Researcher: The binder covers an exposed strand edge and the neighbouring helix of an Asp23/Gls24 family envelope stress response protein.

The target sequence is: MSENGSLGAVRVANEVIASIAALAACEVEGVEEMDEAAARHFGDWVRRQAAHRGVRVHIEGDRSIHLEVFITVDSEAKLADVAASVQSNVVEATERMLGLEVGEVNVFVSSVAFAS

The starting binder, an 87-residue minibinder, is: SPLENMRIRFKLPKGASRRRVREVAEMVSEIVERIVRRLEGREYVVRFNLRRRRGRVYIRIRIYHDGEVVTIEVEVDEVSEEEEEEQ

This is the structural model for those sequences.
């Protein structure tokens, strides 16, 4: 391993990346919770990578992070507005903590919570 | 099904103001809300895809219900200086 410095930059565990993204998503107003069940069972995912805390992570090449985030949204919130805020906050938190670029974010609103 | 495979595109010109981008986002949000209201009481998933590539932002929204897909596509130029430097 005489020259492994440049290759080690993407060895952060996907679970750590997923935890950062999940926490950032839950900070957004209108996000009730992460939808971990949907992250495991939604059938139109081609890759079927393991999900952690309602987030799936894929790193393209050495430096581009691709995220799939599954959330439950409050029934009083507008889905597109919440999703946009989640995308923004997740990108900011992930890039700040890891120094890697987020190239793609998929936010799946997979359930809606009706509060009383 | 009246919602089968609908595609709606919004394209913002280069240099679109932050206010103009917000107006498009509001229209997209209202469209999404109208569609999901017609699905009230049923199971559905809404996918909001954001992709960033060399100064461009691509947004795609898909609504899935029992094998039906409604696609809403929005193209936004991320290189708009007004979008990042609004005072």
């Amino acid at each position: 391993m005489s020259e492994n410095g440049s290759l080690g930059a993407v060895r952060v565990a996907n679970e750590v990346i997923a935890s950062i993204a999940a926490l950032a998503a839950c900070e957004v107003e209108g996000v009730e919770e992460m939808d971990e069940a949907a992250a495991r069972h939604f059938g139109d995912w081609v890759r079927r990578q393991a999900a952690h805390r309602g987030v799936r992570v894929h790193i393209e090449g050495d430096r581009s992070i691709h995220l799939e985030v599954f959330i439950t949204v409050d029934s009083e919130a507008k889905l597109a507005d919440v999703a946009a805020s989640v995308q923004s906050n997740v990108v900011e938190a992930t890039e700040r903590m890891l120094g890697l670029e987020v190239g793609e974010v998929n936010v799946f609103v997979s359930s809606v919570a009706f509060a009383s | 099904s009246p919602l089968e495979n609908m595609r709606i595109r919004f394209k913002l010109p280069k240099g679109a103001s932050r206010r103009r981008v917000r107006e498009v986002a509001e229209m997209v949000s209202e469209i999404v809300e109208r569609i999901v209201r017609r699905l009230e009481g049923r199971e559905y998933v809404v996918r909001f895809n954001l992709r960033r590539r060399r100064g461009r932002v691509y947004i795609r929204i898909r609504i899935y219900h029992d094998g039906e897909v409604v696609t809403i596509e929005v193209e936004v130029d991320e290189v708009s200086e007004e979008e990042e430097e609004e005072q």

How do they fit together?

Modeller: The binder's second strand pairs with the target's strand, while its first helix lies against target K78, L79 and D81. All structures and binding outcomes here are computed rather than measured. Each mutant changes the best binder so far, called the baseline.

Researcher: How does F48V compare with the baseline in affinity?

Modeller: It is predicted to fall far short. Binder F48, in the pairing strand, rests against target L79, A80, A83 and V109. Valine probably leaves that hydrophobic patch underfilled, and the mutant has no reliable placement.

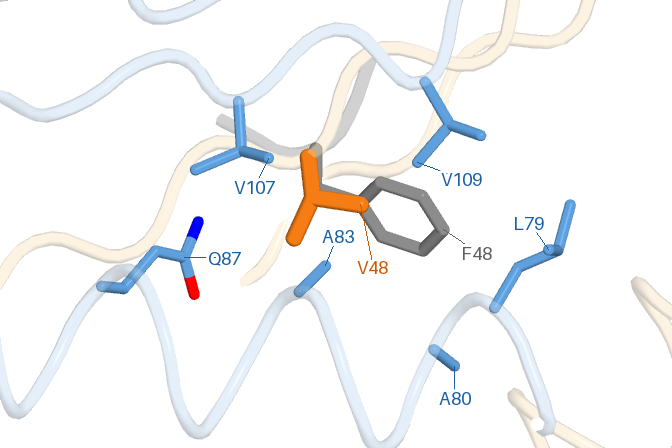
F48V, with the old side chain gray, the new one orange, and target residues including L79, A80 and A83 blue. Throughout, dashed lines are the polar contacts of just the one model drawn; a bond that most other predictions lack is treated as absent in the text.

Researcher: Explain briefly how S29A changes binding.

Modeller: It sharply erodes predicted binding. Binder S29, on the first helix, hydrogen-bonds to target D81. Alanine lacks the hydroxyl, which suggests that this small polar contact helps seat the helix.

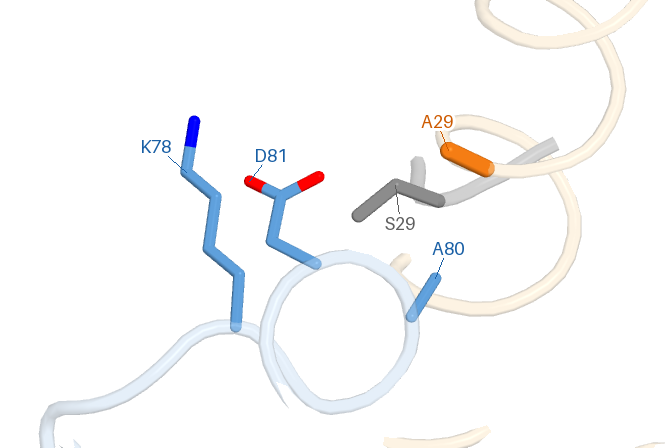
S29A beside target K78, A80 and D81.

Researcher: Will Y44G/R51L let the binder engage more strongly?

Modeller: No, much less strongly, as modelled. Binder loop residue Y44 only grazes target L79, V109, S110 and V112, and binder R51 brushes target G103 and E104. Such light contacts hardly explain the loss, though glycine may loosen the loop.

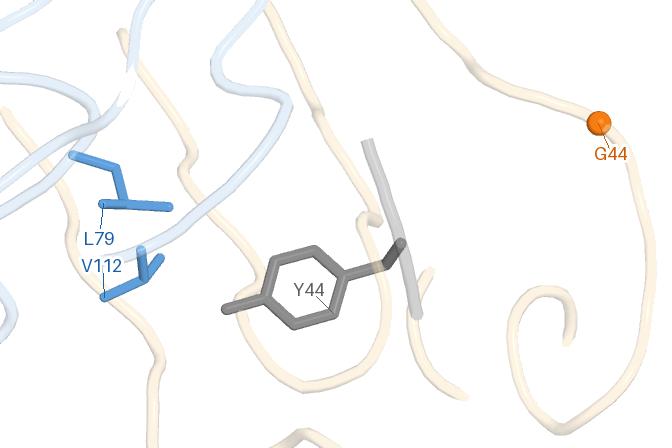
Y44G near target L79 and V112.

Researcher: If the binder carried R51G/Y64E, would binding get stronger?

Modeller: No, it is expected to weaken greatly. Binder Y64, on the third strand, leans on target F42. Glutamate may suit that aromatic neighbour poorly, or glycine may destabilize the pairing strand.

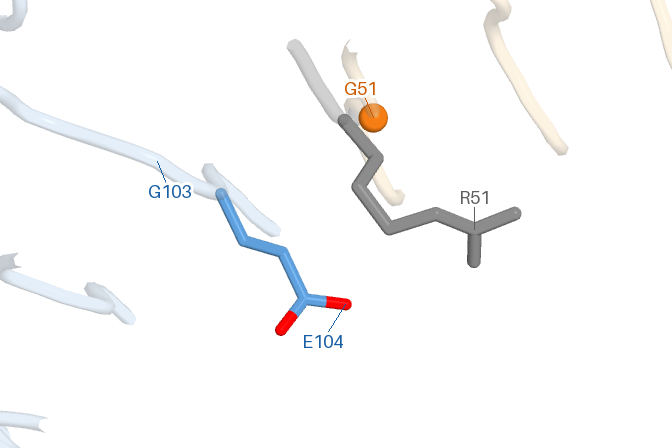
R51G beside target G103 and E104.

Researcher: How does V28I/E33N measure up against the baseline?

Modeller: It matches it closely in predicted affinity and is not kept. Binder position 28 has no lasting target contact either way. Binder E33 lies against target K78 and hydrogen-bonds to the target L79 backbone, whereas asparagine merely brushes that lysine. New backbone hydrogen bonds from binder R42 and Y44 to target S111 may compensate.

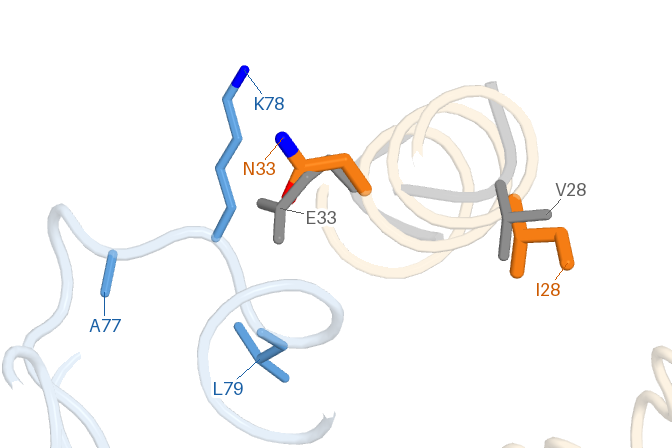
V28I/E33N with target A77, K78 and L79.

Researcher: What does R47K/Y64L do to binding?

Modeller: It severely reduces predicted binding. Binder R47 hydrogen-bonds to target N106 and lies over target F108. Lysine keeps the charge but lacks the flat guanidinium group, while leucine removes the ring beside target F42. Either could matter.

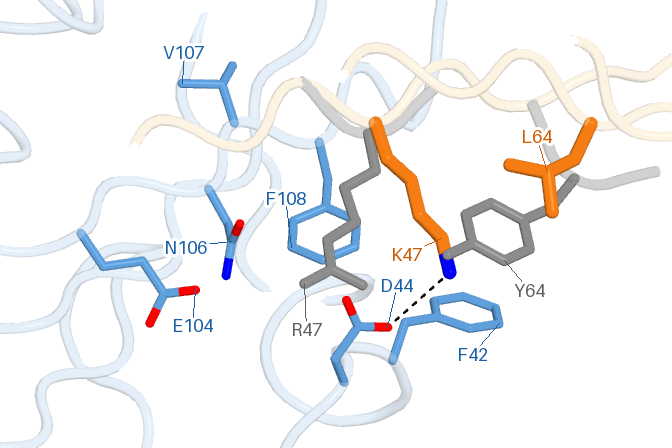
R47K/Y64L with target F42, N106 and F108.

Researcher: Will V36Y/L50Q give a stronger hold?

Modeller: No, a far weaker one is predicted. Binder V36 touches target L79, and binder L50 meets target Q87 while pairing with the target V105 backbone. Tyrosine may crowd the helix contact, and glutamine may sacrifice nonpolar packing.

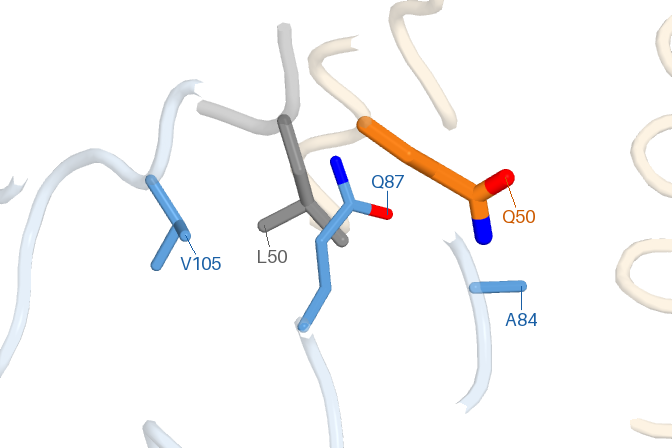
L50Q beside target A84, Q87 and V105.

Researcher: With R52A, would binding strengthen?

Modeller: No, modelled binding drops steeply. Binder R52 forms a salt bridge with target E95 and hydrogen-bonds to the backbones of target V102 and G103. Alanine can still pair through its backbone, so the long, charged side chain is probably what anchors this end.

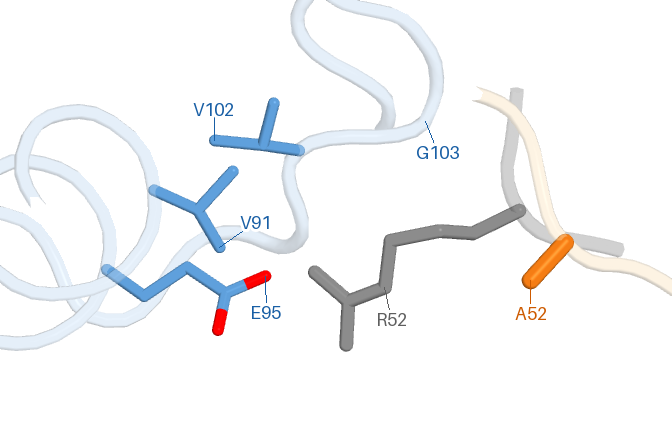
R52A with target E95, V102 and G103.

Researcher: Where does F48L/L50F stand against the baseline?

Modeller: Far below it in predicted affinity. The swap takes the ring away from target L79, A80 and A83 and puts one beside target Q87. Both positions stay hydrophobic, so shape seems to matter, though the effects cannot be separated.

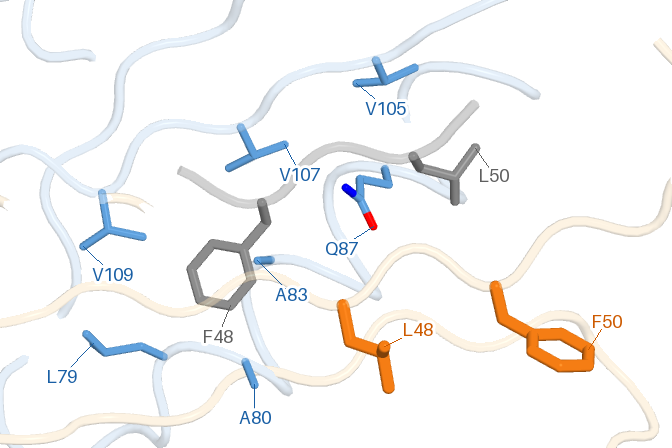
F48L/L50F with target L79, A80, A83 and Q87.

Researcher: How does R47F affect binding?

Modeller: It badly erodes predicted binding. A phenyl ring could in principle stack on target F108, but it cannot replace arginine's hydrogen bond to target N106. This site appears to need more than a flat surface.

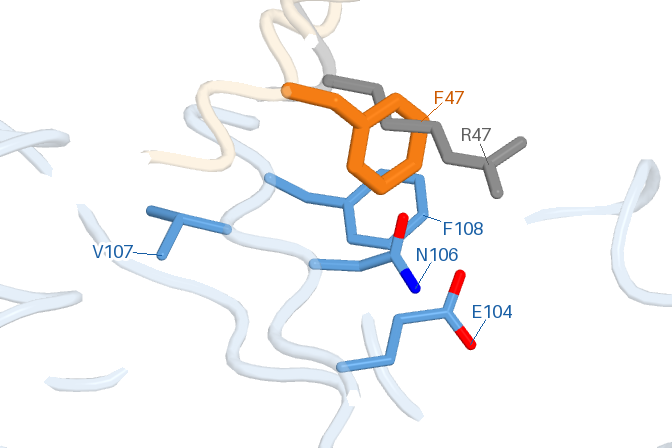
R47F beside target N106 and F108.

Researcher: Will R52H make the binder engage more strongly?

Modeller: No, far less strongly in the prediction. Histidine is shorter than arginine and mostly neutral, so it probably cannot bridge to target E95 while reaching the target V102 backbone.

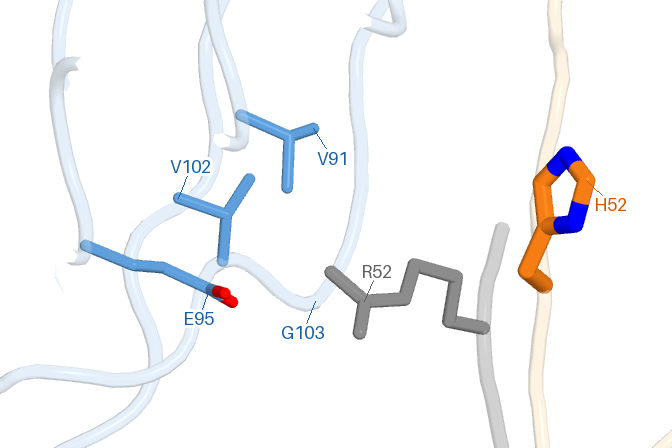
R52H with target V91, E95 and V102.

Researcher: If it carried N49H/Y64H, would binding improve?

Modeller: No, it is predicted to weaken markedly. Binder N49 hydrogen-bonds to target E104 and N106. Histidine might fit those partners poorly, or the other change might disturb the third strand near target F42. With no dependable bound structure, the cause stays open.

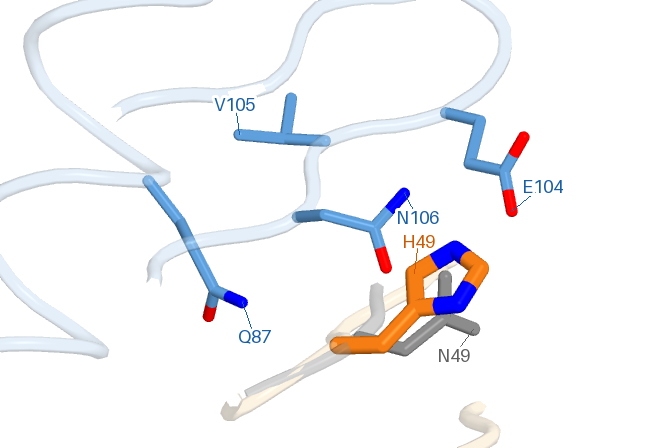
N49H beside target E104 and N106.

Researcher: How does R47F/R52Q compare with the baseline?

Modeller: Its computed affinity falls far short. R47F is already damaging alone, and glutamine cannot form the salt bridge with target E95, though its own share is unknown.

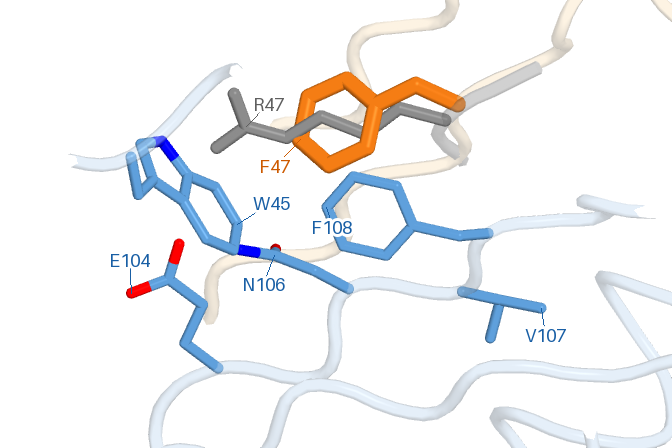
R47F with target W45, N106 and F108.

Researcher: Describe how V76G changes binding.

Modeller: It boosts predicted binding, and this mutant becomes the baseline. Binder position 76, on the fourth strand, makes no persistent target contact before or after, and binder Y64 loses its packing against target F42. The contacts do not explain the gain.

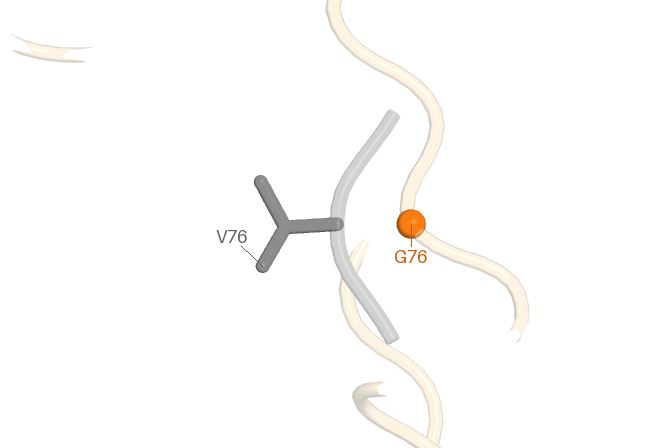
V76G, with no target residue near enough to draw.

Researcher: Will S29R/F48I tighten the interaction?

Modeller: No, it is predicted to loosen greatly. Arginine could attract target D81 but may be too long for serine's place. Isoleucine, like valine, probably cannot fill the ring's space beside target L79 and A83.

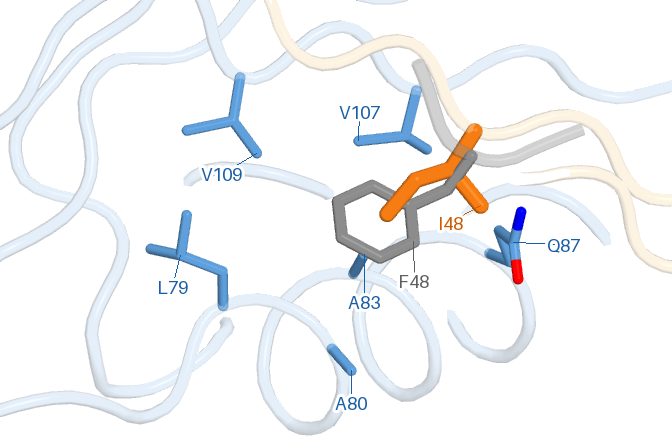
F48I with target L79, A80 and A83.

Researcher: Would binding be stronger with E33P/F48D?

Modeller: No, much weaker, as modelled. Proline removes the side chain that meets target K78 and L79 and may kink the binder's helix. Aspartate puts a charge against the hydrophobic patch. Either might be enough.

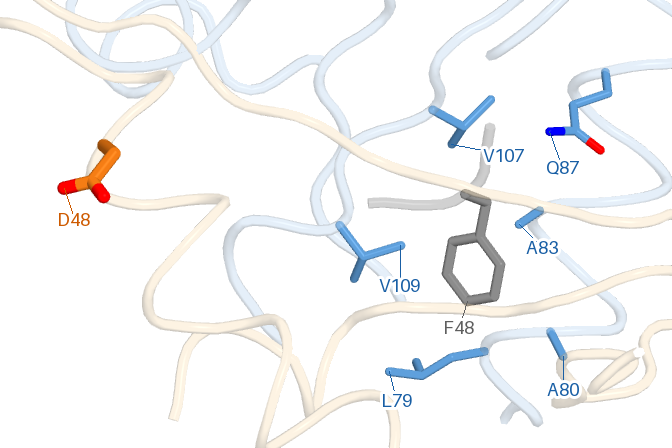
F48D with target L79, A83 and V109.

Researcher: How does V45L/I59H compare in affinity?

Modeller: It is predicted to outperform the baseline by far, and both changes are kept. Binder L45 meets target F42, F108 and S110, as valine does, perhaps filling the space better. Binder H59, on the third strand, grazes target Q87, where isoleucine has no regular contact. The backbones of binder R42 and Y44 gain hydrogen bonds to target S111, binder E43 settles against target V112, and binder F48 loses its packing with target V109. Neither change can be credited alone.

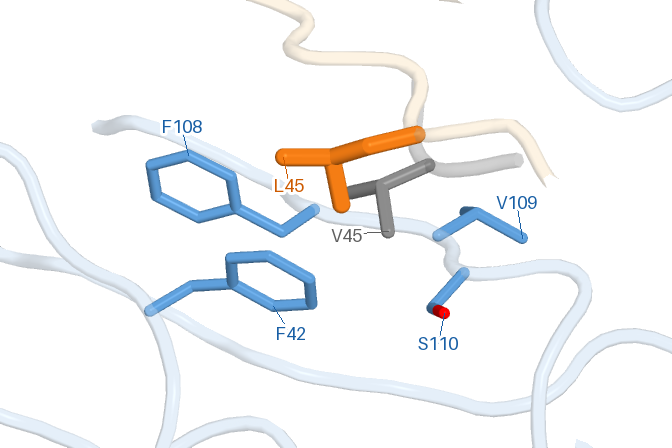
V45L beside target F42, F108 and S110.

Researcher: What is the effect of N49Y/R51N on binding?

Modeller: It leaves predicted binding about as is, so the baseline stays. Binder Y49 keeps the hydrogen bond to target E104 and rests against it and target N106, but no longer hydrogen-bonds to the latter. Binder position 51 trades packing against target E104 for a hydrogen bond, and binder E30 loses a salt bridge with target K78. These shifts may balance out.

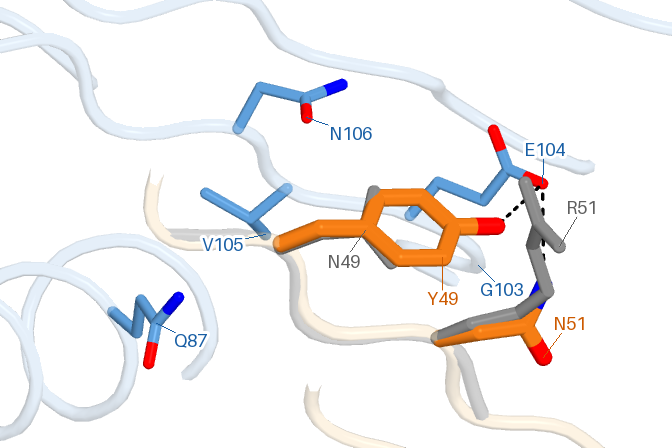
N49Y/R51N with target G103, E104 and N106.

Researcher: Which design is best overall?

Modeller: The one carrying V45L/I59H/V76G, predicted to bind far better than the start, with a confidently modelled interface.

Its sequence is: SPLENMRIRFKLPKGASRRRVREVAEMVSEIVERIVRRLEGREYLVRFNLRRRRGRVYHRIRIYHDGEVVTIEVEGDEVSEEEEEEQ

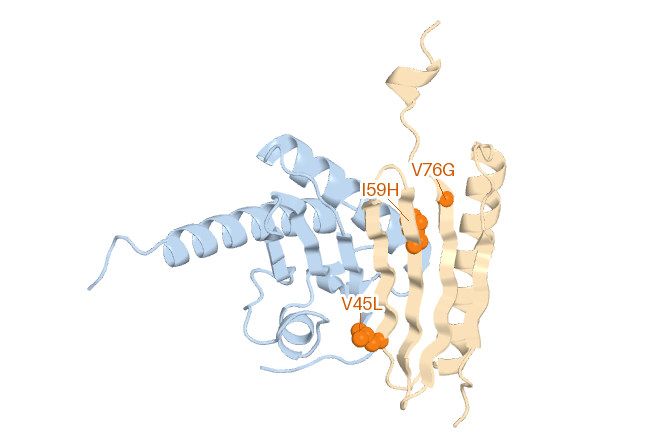
The final complex, with the target pale blue, the binder pale orange and side chains differing from the start as orange spheres.

Researcher: What does this target want from a binder?

Modeller: The predictions favor a strand whose backbone pairs along the target from G103 to S111. On the binder, they favor phenylalanine at 48 for the hydrophobic patch, arginine at 47 for target N106 and F108, arginine at 52 for target E95, and a small hydrogen-bonding serine at 29 for target D81. Leucine at 45, against target F42 and F108, is favored together with binder H59, on top of G76 away from the interface. Binder V36 and L50 are probably best left nonpolar, though that evidence comes only from paired changes.

Binder positions 33, 49 and 51 accept some polar replacements, and the contact between binder Y64 and target F42 appears dispensable. The predictions argue against shrinking binder F48, removing the hydroxyl at 29 or replacing either anchoring arginine. Less directly, they also argue against a charge at 48, proline in the contacting helix, and glycine in or just before the pairing strand.